Changing a nanobody against an Mrr domain protein

A tryptophan on a helix, with leucines and lysines nearby, marks the site that this nanobody is modelled to cover. The target is a restriction endonuclease type IV Mrr domain-containing protein from Ignavibacteriales. All structures here are computed, and every gain or loss in binding reflects how a prediction rates the interface, with nothing measured.

Target sequence: MNMERRREIDLLIEEFWKKGYLTLFRKFGTYLPEPSNIGGFEVDVIAKQKDNLAIGITLSDQDFKDPAFIKNKLSYLAQRQSRGTNKKVQLFVGVSILNLKFAKALLDELDPETKRNIKLFQIAEKPDLFIRKENRIEKILFS

Starting nanobody: QVQLQESGGGLVQAGGSLRLSCAASGNIRDIYEMGWYRQAPGKEREFVAAISRGGTTLYADSVKGRFTISRDNAKNTVYLQMNSLKPEDTAVYYCASNNGRYWGQGTQVTVSS

This is the structural model for those sequences.
Amino acid sequence: MNMERRREIDLLIEEFWKKGYLTLFRKFGTYLPEPSNIGGFEVDVIAKQKDNLAIGITLSDQDFKDPAFIKNKLSYLAQRQSRGTNKKVQLFVGVSILNLKFAKALLDELDPETKRNIKLFQIAEKPDLFIRKENRIEKILFS
Amino acid sequence: QVQLQESGGGLVQAGGSLRLSCAASGNIRDIYEMGWYRQAPGKEREFVAAISRGGTTLYADSVKGRFTISRDNAKNTVYLQMNSLKPEDTAVYYCASNNGRYWGQGTQVTVSS
Repeated sequence: MNMERRREIDLLIEEFWKKGYLTLFRKFGTYLPEPSNIGGFEVDVIAKQKDNLAIGITLSDQDFKDPAFIKNKLSYLAQRQSRGTNKKVQLFVGVSILNLKFAKALLDELDPETKRNIKLFQIAEKPDLFIRKENRIEKILFS
Repeated sequence: QVQLQESGGGLVQAGGSLRLSCAASGNIRDIYEMGWYRQAPGKEREFVAAISRGGTTLYADSVKGRFTISRDNAKNTVYLQMNSLKPEDTAVYYCASNNGRYWGQGTQVTVSS
């Protein structure tokens, strides 16, 4: 089990929950089924809110070593439509702060209709639980 | 912390009905969804139904059309109305929130033929 990967997906799912979605499928789900590939692409989360479907993915440092693949995946997934309503399926993309600027640049290379259907999230950096307890410096600030 | 307390389980004849309740207490602002899972002897725990804060519902195929999940926000309680019960529905039913981050203790449902 990849605990870092599972935590990234948990954090993405929390963003879905804050927007009112229920999770239908998720990677590393103990009590939920795993999602099937969509168009040959792996996805991490499939969720719904009322009749609206959404796809969630996380992109790691490794993924950004192949930006052409990322662009193809983003373009394909952001153009899906639900069979029952023919509405576009919203695409949510979670990335670390270190990859946020690069991810935005890749989104800007997509056509505007496709880009509008993508929501990019910064997944909070996972703290090292034991190291952070010892090395945490909290500054409240400011005047 | 969130505490979940189930009630309403019991013994019922096939074709009968039961209504399960799950009351939430504690840090209920941390709950984004609540639902029900069940575990029959010798089987893995499986999803039954869930409801979001906004009222979106989801059901396992095996219970769709027979079970209804609902909630009462004033009581911080979700309900599972189980109709047309079958012996195959026999299991311990667990209330859970946030896809199993918080669990109740479980309530036994037994459906006799």

Each step alters the parent, the best design so far, and a variant replaces it only by coming out ahead.

The first step is S52I, at a CDR2 serine that rests against the target's Leu22. Predicted affinity falls. The variant has no reliable placement on the target, which suggests that a branched side chain fits poorly in the loop as it stands.

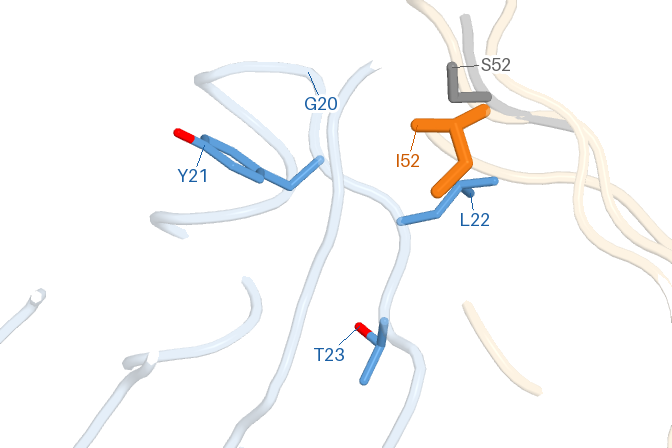
S52I overlaid on the parent's pose near target Gly20 and Leu22, with the old side chain gray, the new one orange and target residues blue. The close-ups each come from a single predicted structure, whose polar contacts are dashed; the description keeps to bonds found in a majority of the models.

Y32I replaces a CDR1 tyrosine lying against the target's Trp17 and Lys18. It comes out behind in the prediction, with an uncertain pose. A broad ring probably covers the tryptophan and the lysine's carbon chain better than isoleucine can.

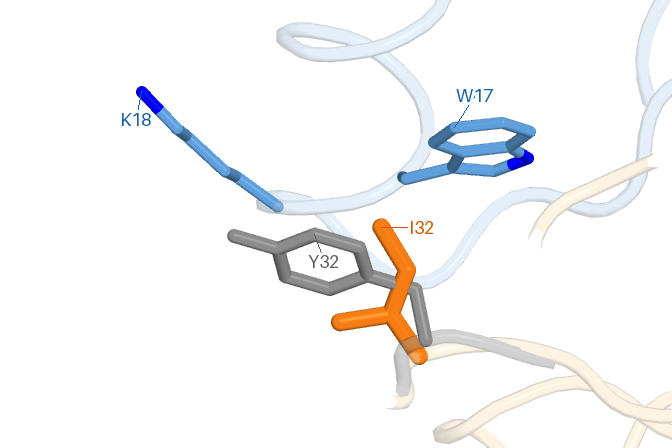
Y32I overlaid on the parent's pose beside target Trp17 and Lys18.

I51M alters a CDR2 residue that only grazes target Leu22. Predicted affinity rises, and this variant becomes the parent. Methionine also just brushes Leu22, while the binder's Asn99 gains contact with target Leu32. The benefit may be indirect, as the local contacts do not explain it.

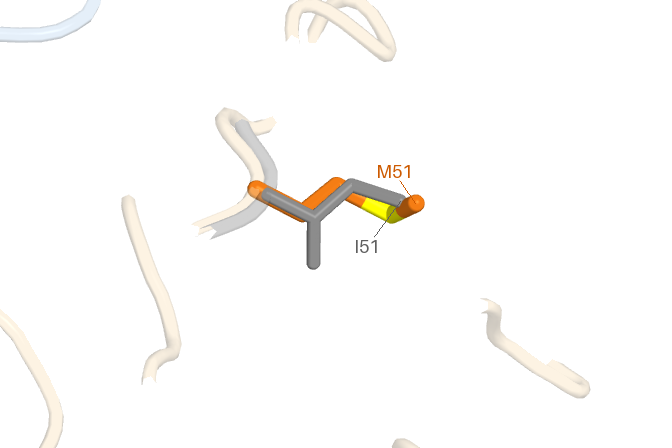
I51M with the old binder laid onto the new pose, and no target residue near enough to draw.

Next comes R53F, at a CDR2 arginine with no consistent partner. The variant trails in the prediction. Its ring reaches target Lys19, Gly20 and Lys139 through Leu141, and binder Arg29 meets target Ile140, among other gains. Added contact evidently does not ensure improvement.

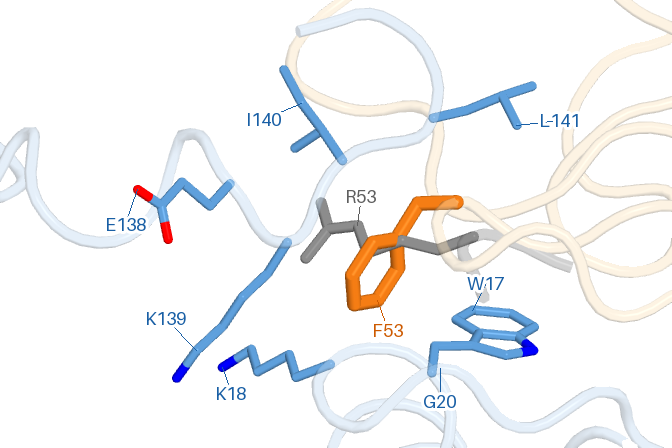
R53F near target Gly20, Lys139, Ile140 and Leu141.

E33L, S52Y and G54H arrive together. In the parent, Glu33 and Ser52 touch target Leu22, Ser52 hydrogen-bonds to the backbone of target Gly20, and Gly54 skims target Gly20 and Lys50. Predicted affinity falls sharply, and no dependable pose emerges. Crowding is plausible, but no single change can be blamed.

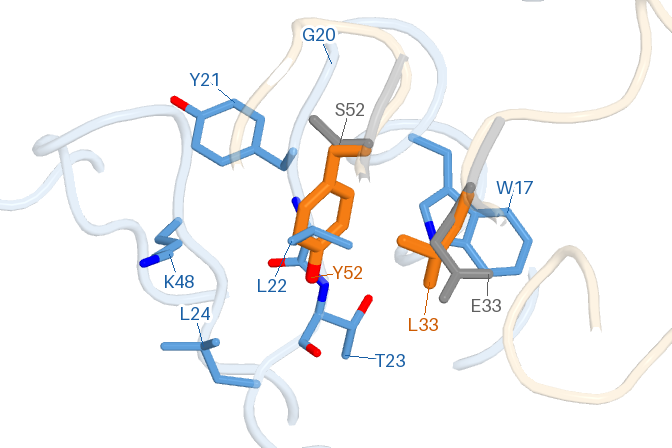
S52Y and E33L overlaid on the parent's pose near target Trp17, Gly20 and Leu22.

R53V returns to the binder's unengaged arginine. It comes out behind in the prediction. The placement is too uncertain for contacts to explain the loss.

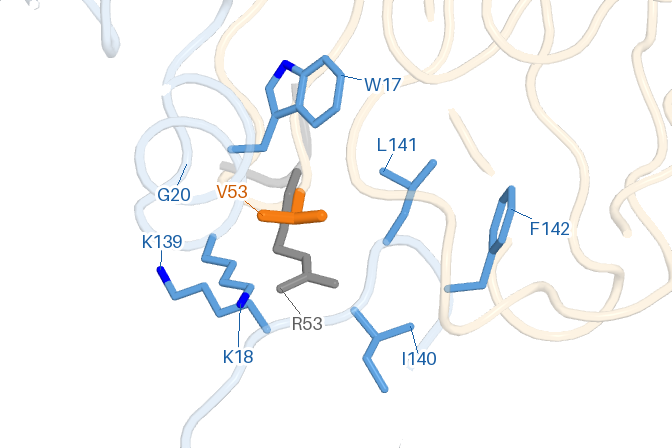
R53V near target Lys18, Gly20, Ile140 and Phe142.

L58Y changes a CDR2 leucine that sits against target Leu24. There is a large drop in predicted affinity, with no settled pose. Two leucines make a compact hydrophobic pair, which a longer ring with a polar tip may disrupt.

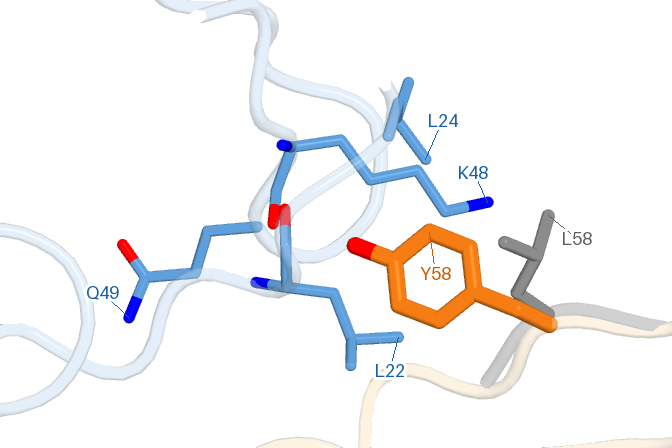
L58Y overlaid on the parent's pose near target Leu22, Leu24 and Lys48.

S52L removes the serine that touches target Leu22 and bonds to the Gly20 backbone. The prediction puts it far behind and cannot place it reliably. Leucine adds bulk and lacks the hydroxyl, apparently without compensation in this parent.

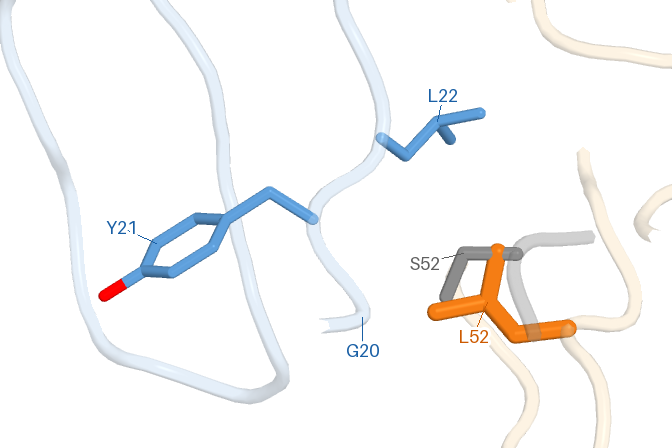
S52L beside target Gly20, Tyr21 and Leu22.

T56K replaces a CDR2 threonine that contacts target Leu22, Lys48 and Gln49 and hydrogen-bonds to the Lys50 backbone. Predicted affinity falls steeply. The pose is unresolved, but a positive charge beside the target's lysines is a likely liability.

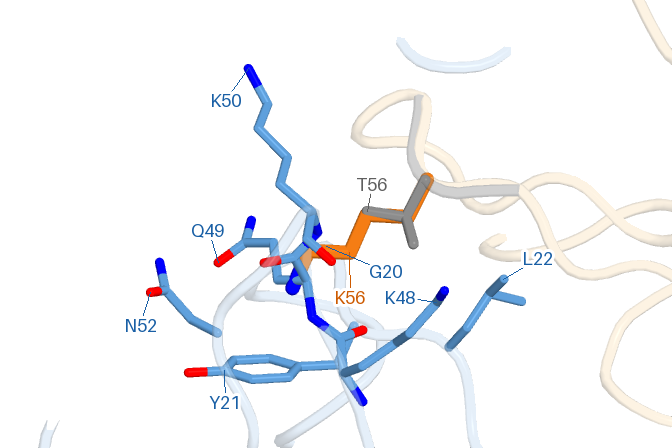
T56K overlaid on the parent's pose near target Lys48, Gln49 and Lys50.

I28W enlarges a CDR1 residue that has no regular contact with the target. The parent stays ahead in the prediction. With no trustworthy pose for the variant, the cause is unclear.

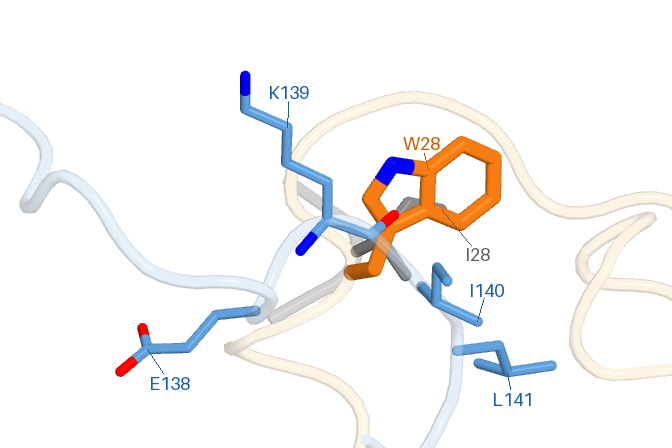
I28W overlaid on the parent's pose near target Glu138 through Leu141.

S52D puts an acid in place of the serine beside target Gly20 and Leu22. Predicted affinity falls a long way, and the placement is doubtful. A charged group probably pays dearly for shedding water next to a leucine and backbone atoms.

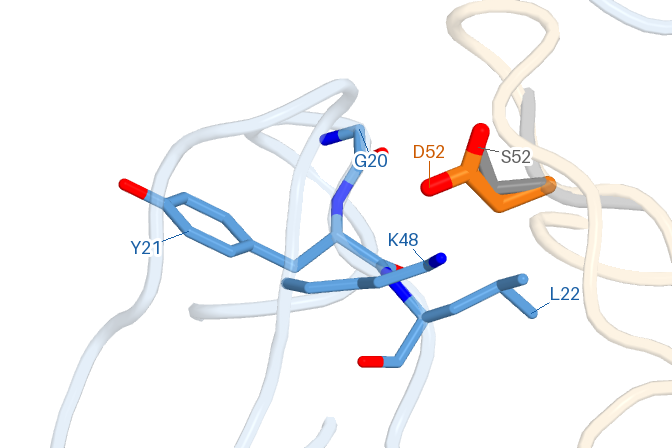
S52D overlaid on the parent's pose near target Gly20, Leu22 and Lys48.

G54N adds a side chain where CDR2 only skims target Gly20 and Lys50. It comes out ahead in the prediction and joins I51M in the parent. Asn54 lies against target Gly20 and Gln49, and binder Glu33 regains contact with target Trp17. A modest polar side chain seems to fill available space.

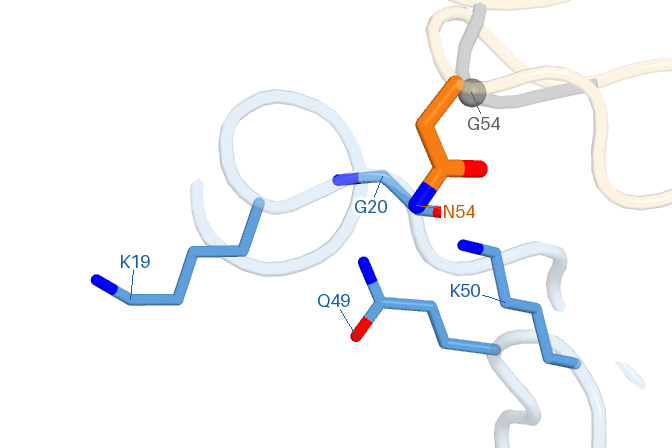
G54N among target Lys19, Gly20, Gln49 and Lys50.

R53F is now made in this parent, where Arg53 touches target Phe142. Predicted affinity falls. The ring meets target Lys19, Gly20, Lys139 and Ile140, and binder Ile31 forms a backbone hydrogen bond with target Leu141. However, binder Ile28 and Asn76 lose Leu141, and binder Arg71 loses Phe142, which may outweigh the gains.

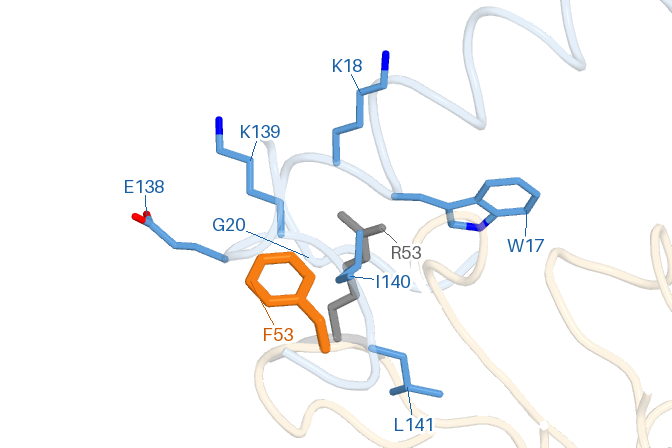
R53F beside target Gly20, Lys139 and Ile140.

The next step combines S52I, R53F and T56D. Beforehand, Ser52 engages target Gly20 and Leu22, Arg53 touches target Phe142, and Thr56 lies along target Leu22 and Lys48 through Lys50. Predicted affinity rises greatly, and all three changes are carried forward.

The pose shifts. Ile52 now nestles against target Trp17, Gly20 and Leu22, Phe53 meets target Lys18, Lys139 and Ile140, and Asp56 forms a salt bridge with target Lys50. In CDR1, Arg29 and Tyr32 gain target Ile140, and Ile31 pairs its backbone with target Leu141, though binder Ile28, Glu33 and Asn54 give up contacts. S52I and R53F each lost alone, so the changes probably cooperate through the new pose. T56D is untested alone and cannot take sole credit.

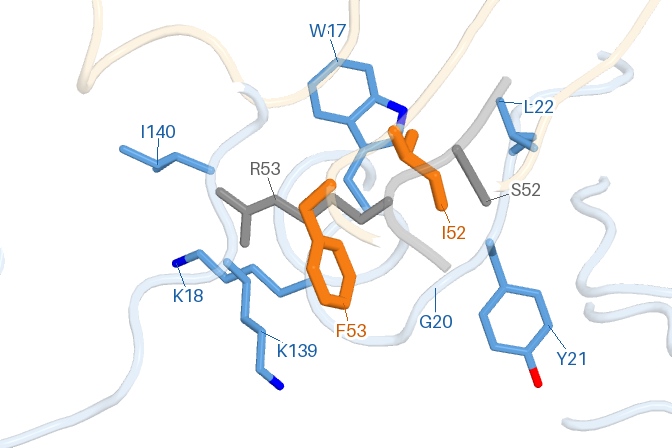
S52I and R53F among target Trp17, Lys18, Leu22, Lys139 and Ile140.

M51I, F53R and N54F follow as a group. The parent's Met51 touches target Leu141, its Phe53 rests on target Lys18, Lys139 and Ile140, and its Asn54 grazes target Gly20. The variant comes out behind in the prediction. Phe54 reaches target Lys18 and Gly20, but Ile51 and Arg53 find no steady partners. The binder also loses Asp56's salt bridge and Arg71's hydrogen bond to the target's Leu141 backbone. A looser hold on the target's tail may be responsible, though the changes cannot be separated.

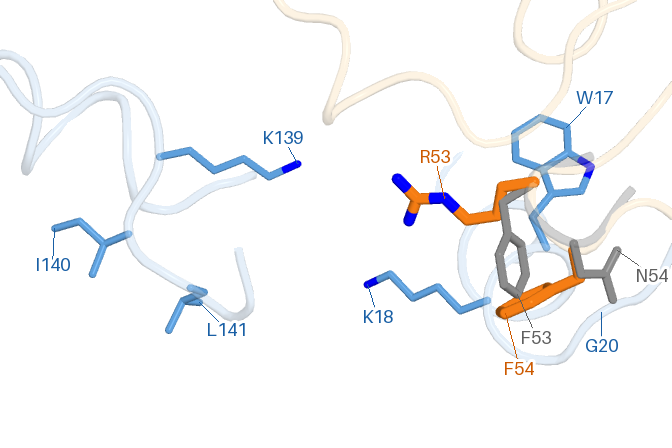
F53R and N54F near target Lys18, Gly20, Lys139 and Ile140.

D56Y replaces the aspartate paired with target Lys50. Predicted affinity falls heavily, leaving no convincing pose. Tyrosine is bulky and uncharged, so the result supports a role for the salt bridge, although size may also matter.

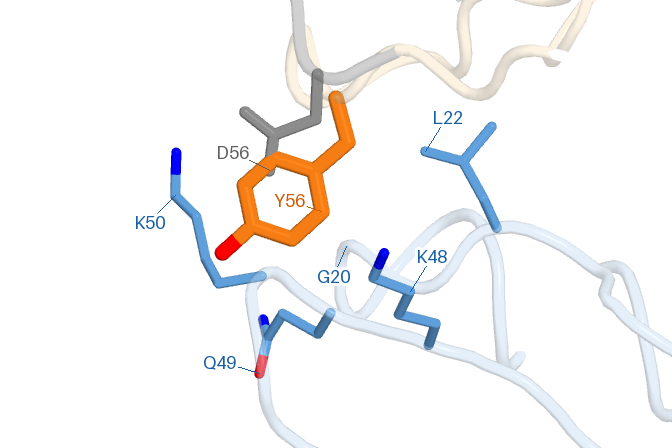
D56Y overlaid on the parent's pose near target Leu22, Lys48 and Lys50.

The best design carries I51M, S52I, R53F, G54N and T56D. It is far ahead of the start in predicted affinity, and its interface is modelled with confidence.

Final nanobody: QVQLQESGGGLVQAGGSLRLSCAASGNIRDIYEMGWYRQAPGKEREFVAAMIFNGDTLYADSVKGRFTISRDNAKNTVYLQMNSLKPEDTAVYYCASNNGRYWGQGTQVTVSS

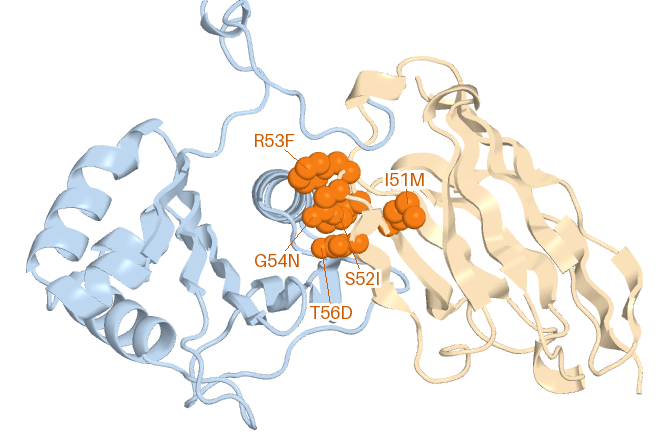
The final complex, with the target pale blue, the binder pale orange and the side chains that differ from the start as orange spheres.

The predictions favor a binder that covers the target's Trp17 and Leu22 while holding its tail from Lys139 to Phe142. In CDR2, that means methionine at 51, a modest polar residue at 54 and leucine at 58, together with a set that is best introduced jointly: isoleucine at 52, an aromatic ring at 53 and a short acid at 56 facing target Lys50. In CDR1, they favor keeping the ring of Tyr32 against target Trp17 and Lys18. Binder Asn98 and Asn99 also cover that tryptophan, and framework Tyr37, Arg45 and Trp103 surround target Tyr31, though no step tests these positions.

The predictions disfavor lysine or tyrosine at binder position 56, tyrosine at 58, isoleucine at 32 and tryptophan at 28, as well as every replacement tried alone at 52 or 53.